An isoleucine near the C-terminal end of the target lies on a strand where side chains from separate binder helices converge. The target is a bacterial YchJ-like middle NTF2-like domain-containing protein, possibly just one domain of it, and the binder is a 73-residue minibinder. All structures and binding changes described here are computed predictions, not laboratory measurements.

Target sequence: MKNNYCPCHSKKLYKNCCKTYHEGTLAKNALQLMRSRYSAYALNLVDYIIKTTSLENPSYKVDLKKFSEEVLEFCLKTKFEDLKILDFFEKENFATVTFKAYLFQNNQDISFVEKSYFEKVNNRWLYKYGEIIKDIPF

Starting binder: MTVAEAALEEFEKMRGSEAFLAAVARARRRDGRGDAGGVDEALREFIRPLEEKYPEMIVRKFFEFLAGRWRRR

This is the structural model for those sequences.
Amino acid sequence: MKNNYCPCHSKKLYKNCCKTYHEGTLAKNALQLMRSRYSAYALNLVDYIIKTTSLENPSYKVDLKKFSEEVLEFCLKTKFEDLKILDFFEKENFATVTFKAYLFQNNQDISFVEKSYFEKVNNRWLYKYGEIIKDIPF
Amino acid sequence: MTVAEAALEEFEKMRGSEAFLAAVARARRRDGRGDAGGVDEALREFIRPLEEKYPEMIVRKFFEFLAGRWRRR
Repeated sequence: MKNNYCPCHSKKLYKNCCKTYHEGTLAKNALQLMRSRYSAYALNLVDYIIKTTSLENPSYKVDLKKFSEEVLEFCLKTKFEDLKILDFFEKENFATVTFKAYLFQNNQDISFVEKSYFEKVNNRWLYKYGEIIKDIPF
Repeated sequence: MTVAEAALEEFEKMRGSEAFLAAVARARRRDGRGDAGGVDEALREFIRPLEEKYPEMIVRKFFEFLAGRWRRR
């Protein structure tokens, strides 16, 4: 992992980008959280995804064990090829990040655009859920 | 058309249907009586056909979005 570019595609080295968040530093805003979660998926860091997901997430509330297993399966079968940030909006305790995730599974393109919703609880930004939306030509 | 675009198109047709809207309305009335599991079950029933056709992560996000917005009401 040393000297590798961060899987969040910031063009920074991992050790100078998402590593500090994966090691415990709290993200200062939802954009940092979203990028750190993307790289966590790419690195199979399931515990990081779990602890940065809001307890109000519908999949999380129903069955944490099943949610964890599904997250791991997704990490293992997916190539995280690129990430583009399209929009970022933040209020005191609420934020959205719109991004395009360039993803492939077994050479099938499963890329999508998501508007992700975040909340800040006890000074920690957490992922709530996301809306998959149409890709808007630029 | 990408896989995600196809899934989204089918999802949007489903959530705009009379059957879906009626099922959500019924589930909302049941939740008002303290049966919160009714809304989630109704949503899963409508999402299930998509689970057979499209990647699990994409379909899970459809469920999470619908269920998450419902609870904010």

Each candidate carries mutations in the binder and is compared with the parent sequence, the best design up to that point.

## Candidate 1

Val3Leu/Ala42Val enlarges two aliphatic side chains. Val3, in helix 1, rests against target Gln108, while Ala42, in helix 3, has no steady target contact. The predicted verdict is neutral, and the parent sequence stays. Leu3 also reaches target Ile110 and forms a backbone hydrogen bond with target Asp109, without evident benefit.

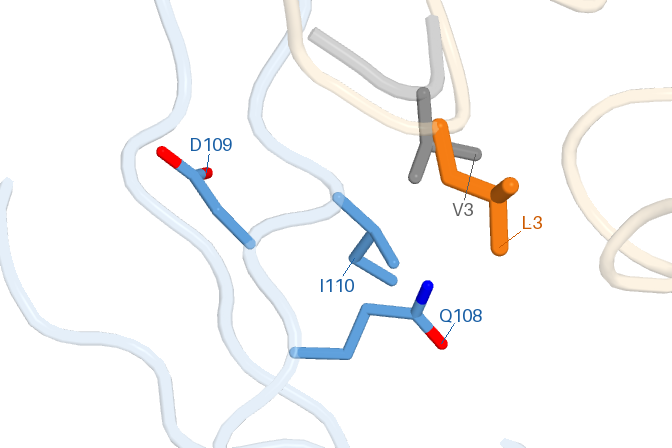
Val3Leu beside target Gln108, Asp109 and Ile110, with the old side chain gray, the new one orange and target residues blue. Dashes in these pictures mark polar contacts in a single prediction; the text follows the consensus of the predictions, so the two can differ.

## Candidate 2

Phe62Tyr adds a hydroxyl to a helix 4 ring that lies on target Ile132. Relative to the parent sequence, it weakens the predicted association. Tyr62 makes no steady contact, and binder Leu8 and Ile58 also lose hold of that isoleucine. A polar group probably fits poorly in this hydrophobic cluster.

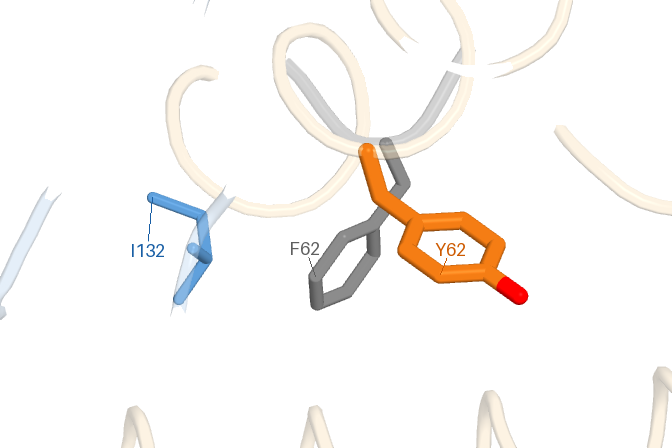
Phe62Tyr with target Ile132.

## Candidate 3

Glu64Phe/Arg71Val removes two charges. Glu64, in helix 4, hydrogen-bonds to target Asn57 and Ser59 and lies against Pro58 between them; Arg71, in a loop, sits near the like-charged target Lys61. In this variant, predicted recognition is much poorer. Phe64 still touches the proline but cannot make those hydrogen bonds, a likely cost, although Val71, which contacts nothing steadily, may contribute.

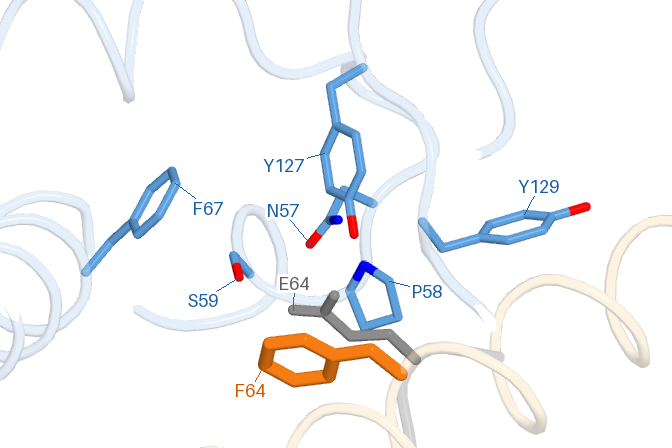
Glu64Phe near target Asn57, Pro58 and Ser59.

## Candidate 4

Thr2Gln/Glu64Tyr changes an N-terminal residue that grazes target Ser111, along with the same hydrogen-bonding glutamate. The computed binding outcome is a large loss. Gln2 finds no steady partner, and Tyr64 keeps only target Pro58. As with Phe64, binder Arg60 leaves target Phe67, suggesting that a bulky ring at position 64 disturbs its neighbors.

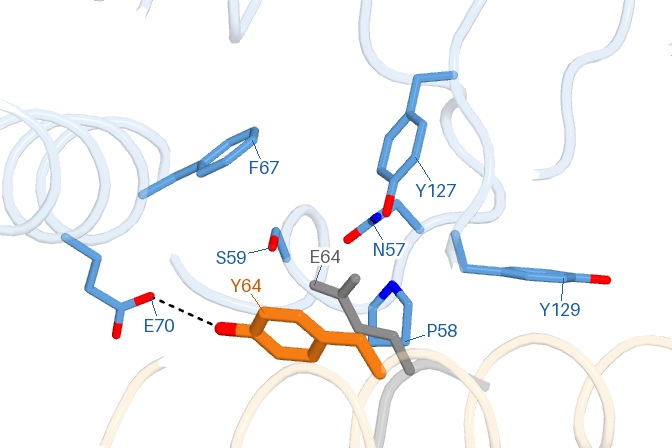
Glu64Tyr near target Asn57, Pro58, Ser59 and Phe67.

## Candidate 5

Ile47Leu alters the branching of a helix 3 residue with no steady target contact. The modelled verdict is neutral. Leu47 is equally uninvolved, and new contacts from the binder's N-terminus to target Asp109 and Ser111 bring no advantage.

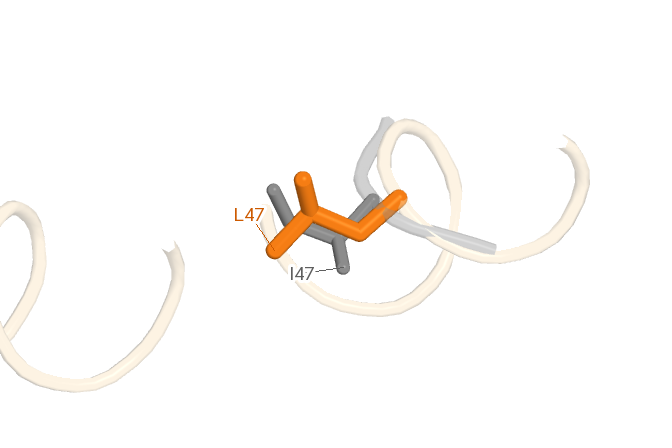
Ile47Leu, with no target residue close enough to be drawn.

## Candidate 6

Leu8Gln/Met57Glu makes two hydrophobic positions polar. Leu8, in helix 1, covers target Ile132, Ile133 and Lys134; Met57, in helix 4, meets target Tyr41 and Phe74. Against the parent sequence, the pair greatly weakens the predicted association. No reliable binding geometry emerges. Burying an amide or carboxylate on these largely nonpolar patches is probably costly, but the two effects cannot be separated.

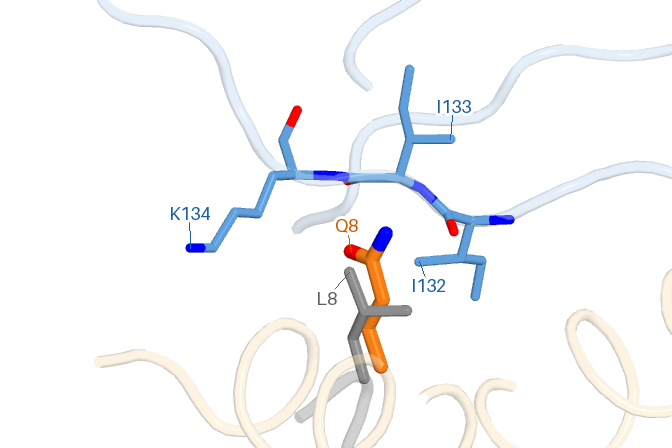
Leu8Gln, laid onto the earlier design's pose, with target Ile132, Ile133 and Lys134.

## Candidate 7

Arg44His/Glu56Asn replaces a helix 3 arginine that brushes target Val62 and a helix 4 glutamate close to the similarly charged target Glu70 and Glu73. Predicted recognition is intact, and the parent sequence stays. His44 has no steady contact, while Asn56 hydrogen-bonds to target Glu73 and the Glu70 backbone. Relief of repulsion may be offset elsewhere, since binder Glu64 loses its bond to target Asn57.

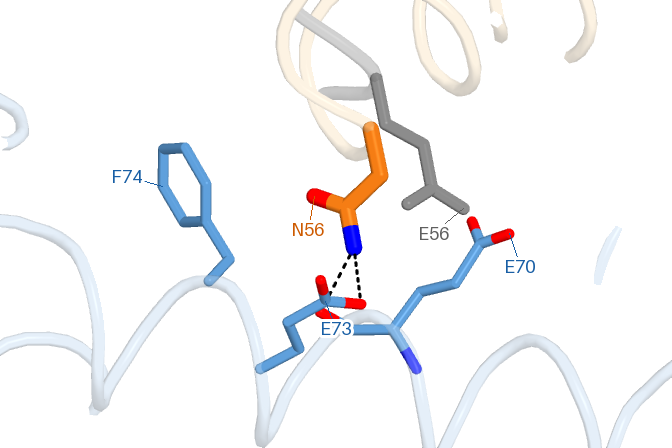
Glu56Asn beside target Glu70, Glu73 and Phe74.

## Candidate 8

Arg30Leu/Asp40Leu replaces charged residues in helices 2 and 3, neither in steady contact with the target. The predicted binding outcome is a gain, and this becomes the parent sequence. Leu40 lightly touches target Val62, a suitable nonpolar partner, while Leu30 stays off the interface. Binder Thr2 engages target Asp109 and Ser111, but it does so in neutral candidates too, so the contacts explain little.

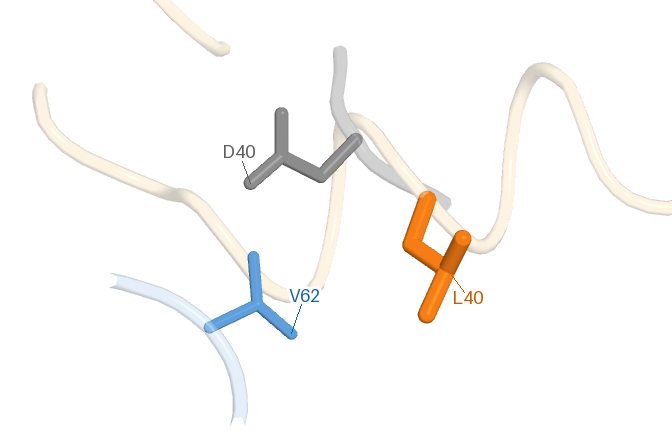
Asp40Leu near target Val62, with the old binder laid onto the new pose.

## Candidate 9

Lys61Glu reverses a charge in helix 4. The lysine forms a salt bridge with target Glu114, hydrogen-bonds to target Tyr127 and lies along target Ile132. The computed verdict is a heavy loss. The model cannot place this binder with confidence, most likely because an attractive charge pair has become two opposed carboxylates.

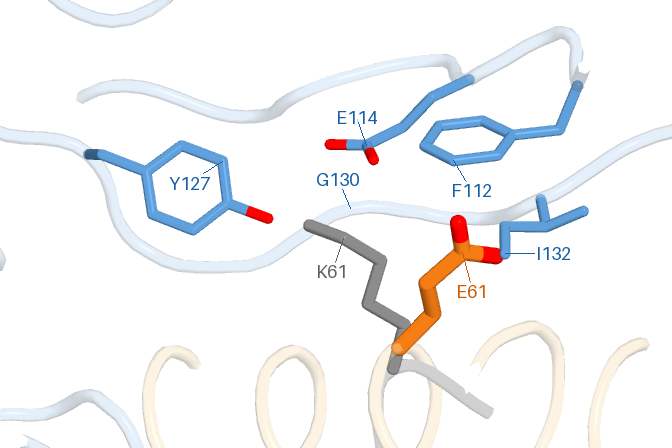
Lys61Glu, laid onto the earlier design's pose, with target Glu114, Tyr127 and Ile132.

## Candidate 10

Phe65Asn removes a helix 4 ring that spans target Tyr117, Tyr129, Gly130 and Glu131. Compared with the parent sequence, it weakens the modelled association. Asn65 retains the glycine and glutamate but reaches neither tyrosine, so lost aromatic packing is the probable cause.

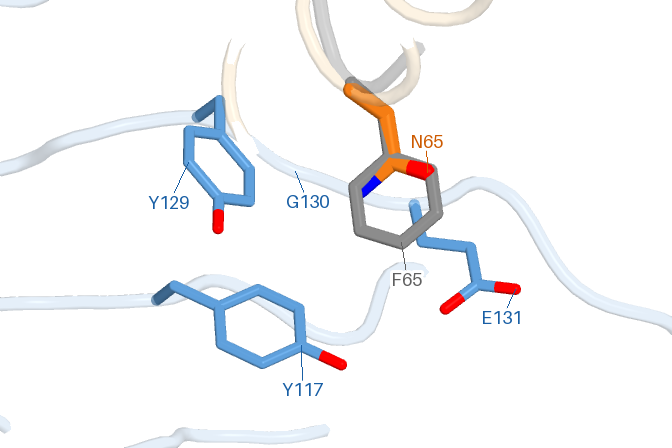
Phe65Asn with target Tyr117, Tyr129, Gly130 and Glu131.

## Candidate 11

Glu5Gln/Glu9Asn neutralizes two acids in helix 1. Glu5 skims target Asp135, and Glu9 forms a salt bridge with target Lys134. Predicted recognition of the target is far poorer. The variant has no dependable placement. Losing the salt bridge may matter, as may asparagine's low helix propensity, but neither mutation is tested alone.

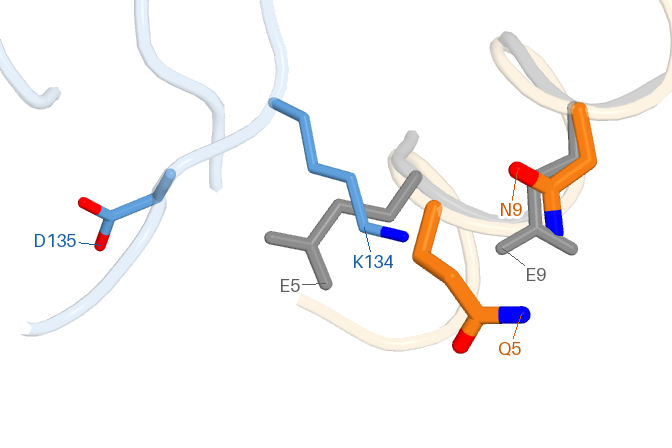
Glu5Gln/Glu9Asn, laid onto the earlier design's pose, with target Lys134 and Asp135.

## Candidate 12

Val3Leu/Ala42Val returns, now alongside Leu30 and Leu40. Here Val3 already touches target Gln108 and Ile110 and makes the backbone bond to Asp109; Ala42 still has no steady partner. The expected binding outcome is a gain, and both mutations join the parent sequence. Leu3 keeps the same partners and Val42 gains none, but binder Phe63 settles on target Pro58 and Val62, perhaps through a subtle repacking. A pair that is neutral in one background can help in another.

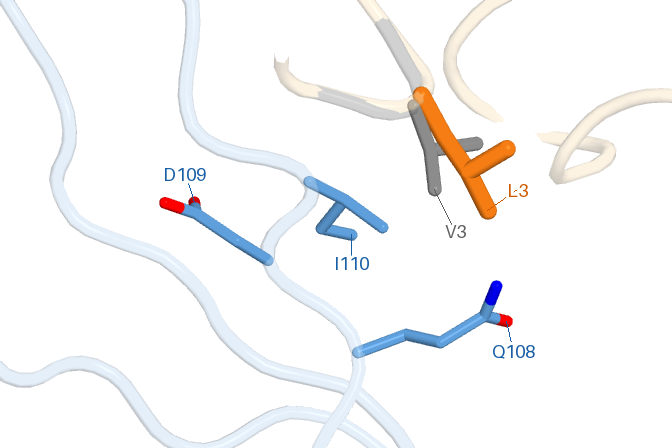
Val3Leu against target Gln108, Asp109 and Ile110.

## Candidate 13

Arg60Lys/Glu64Arg alters adjacent turns of helix 4. Arg60 hydrogen-bonds to target Ser59, lies on target Phe67 and pairs with target Glu70; Glu64 bonds to target Asn57 and Ser59. The predicted verdict is a large loss. Both new residues form salt bridges with target Glu70, and Arg64 keeps the serine bond, but their contacts with target Asn57, Pro58 and Phe67 are gone. An extra charge pair apparently cannot replace the original fit.

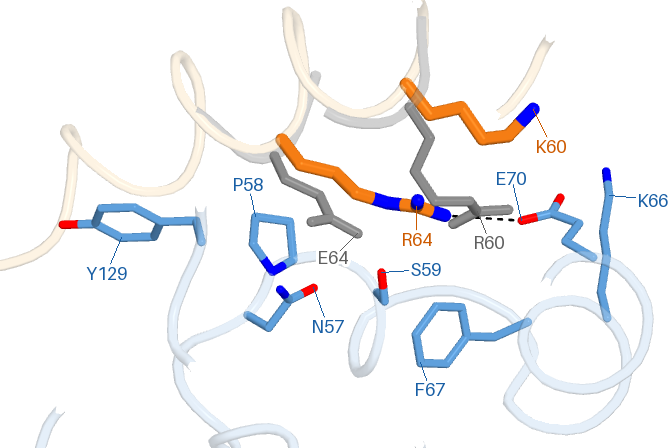
Arg60Lys/Glu64Arg with target Asn57, Pro58, Ser59, Phe67 and Glu70.

## Candidate 14

Glu64Arg/Ala67Arg replaces that glutamate again, together with a small helix 4 residue resting on target Pro58. Relative to the parent sequence, the pair sharply weakens the predicted association. No trustworthy complex results. Two long cationic side chains may crowd the proline while displacing the glutamate's hydrogen bonds.

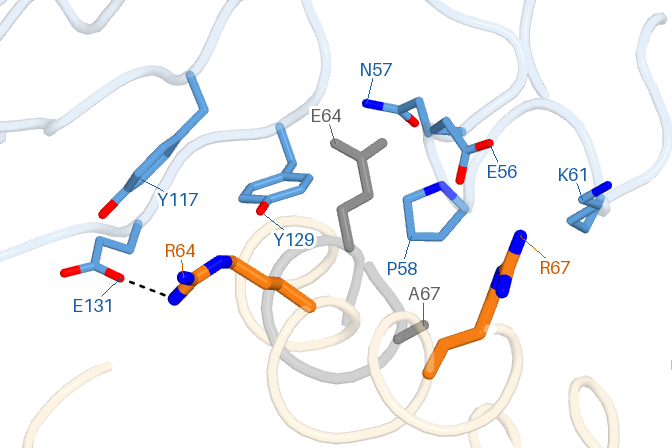
Glu64Arg/Ala67Arg near target Asn57, Pro58 and Lys61.

## Candidate 15

Pro55Gln changes the loop residue just before helix 4, which only glances off target Gln105 and Ile110. Modelled recognition is much poorer. The binder's position becomes uncertain, which such slight contacts do not explain. The rigid proline may instead set up the start of the helix.

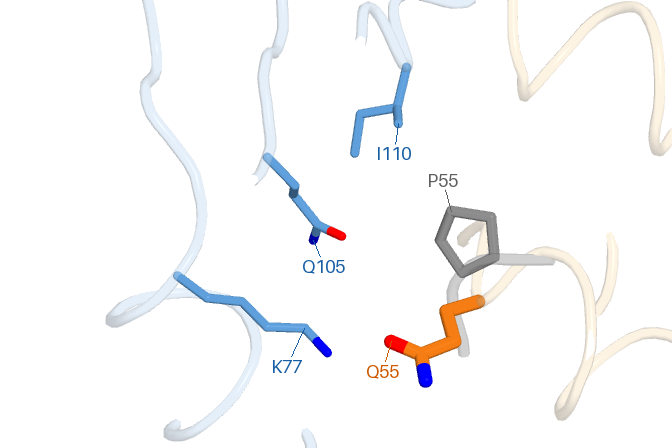
Pro55Gln, laid onto the earlier design's pose, with target Lys77, Gln105 and Ile110.

## Candidate 16

Arg60Pro/Glu64Asp again changes the two residues that hydrogen-bond to target Ser59. The predicted binding outcome is a severe loss. No convincing arrangement is found. Proline cannot pair with target Glu70 and probably distorts helix 4, while the shorter aspartate may fall short of the glutamate's partners.

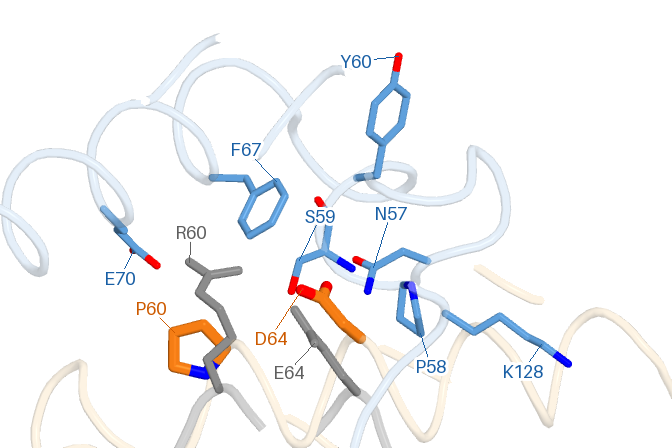
Arg60Pro/Glu64Asp, laid onto the earlier design's pose, with target Asn57, Ser59, Phe67 and Glu70.

## Candidate 17

Ile58Pro replaces a helix 4 side chain lodged against target Phe112 and Ile132. The computed verdict is a large loss. The model offers no assured placement. Proline probably sacrifices hydrophobic coverage and may also strain the helix.

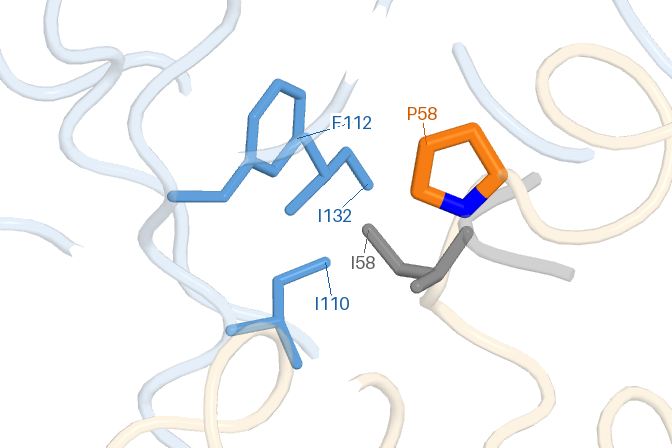
Ile58Pro, laid onto the earlier design's pose, with target Ile110, Phe112 and Ile132.

## Candidate 18

Gly68Met adds a side chain late in helix 4, where glycine scarcely reaches target Pro58 and Tyr129. Against the parent sequence, it strengthens the predicted association and is carried forward. Met68 packs against both residues and target Lys128. The flexible, nonpolar chain appears to fill vacant space, and it may also steady the helix.

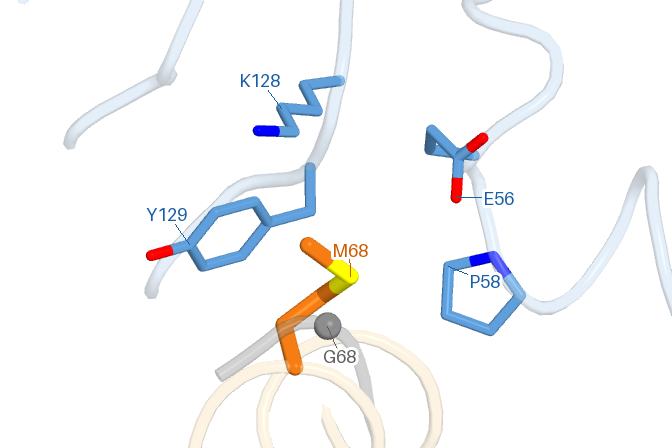
Gly68Met among target Pro58, Lys128 and Tyr129.

## Candidate 19

Phe65Tyr adds a hydroxyl to the ring that now lies on target Tyr129 and Glu131. Predicted recognition is intact, and the parent sequence stays. Tyr65 keeps both partners, suggesting that this position needs the ring and, unlike position 62, has room for a hydroxyl.

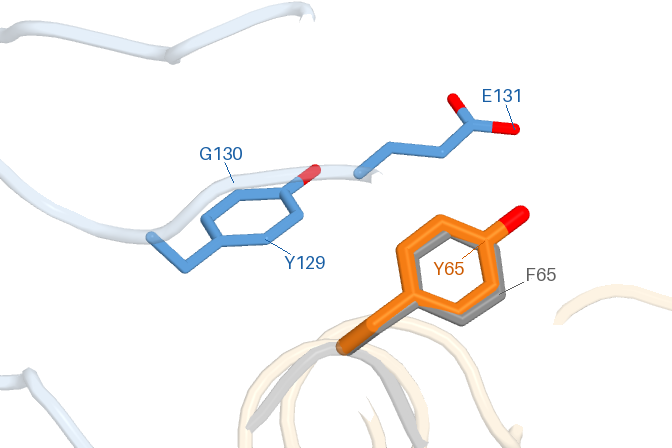
Phe65Tyr with target Tyr129, Gly130 and Glu131.

## What the target wants

The best design is candidate 18, which carries Val3Leu/Arg30Leu/Asp40Leu/Ala42Val/Gly68Met. It has a confidently modelled interface and is predicted to bind far better than the starting binder.

Final binder: MTLAEAALEEFEKMRGSEAFLAAVARARRLDGRGDAGGVLEVLREFIRPLEEKYPEMIVRKFFEFLAMRWRRR

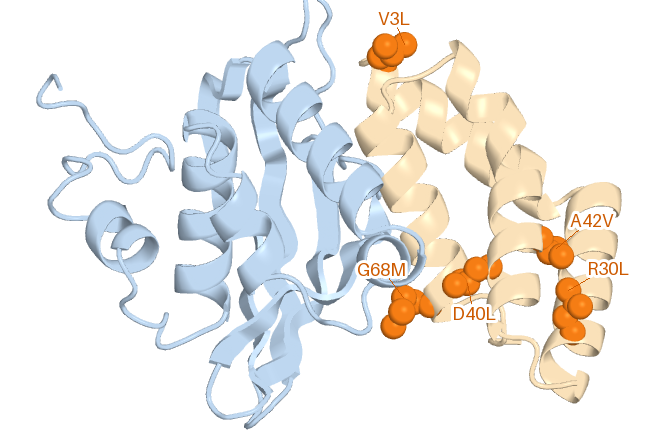
The final complex, with the target pale blue, the binder pale orange and side chains that differ from the start as orange spheres.

The predictions favor an interface carried by helix 4, with support from helix 1. Target Ile132 is best covered by hydrophobic side chains, here binder Leu8, Ile58 and Phe62. Target Tyr129 suits an aromatic ring at binder position 65 and a methionine at 68, while target Glu114 calls for a positive partner, binder Lys61. Binder Arg60 and Glu64, both bonded to target Ser59, are worth keeping, as every candidate replacing either is predicted to fare much worse, though always with a second mutation present.

The models disfavor a hydroxyl at binder position 62, an acid at 61, a small polar residue at 65, new prolines in helix 4 and replacement of Pro55. On the evidence of paired mutations, they also argue against making Leu8 and Met57 polar or neutralizing Glu5 and Glu9. The predicted gains come from adding nonpolar bulk around the edge of the site and elsewhere in the binder while leaving the central contacts in place.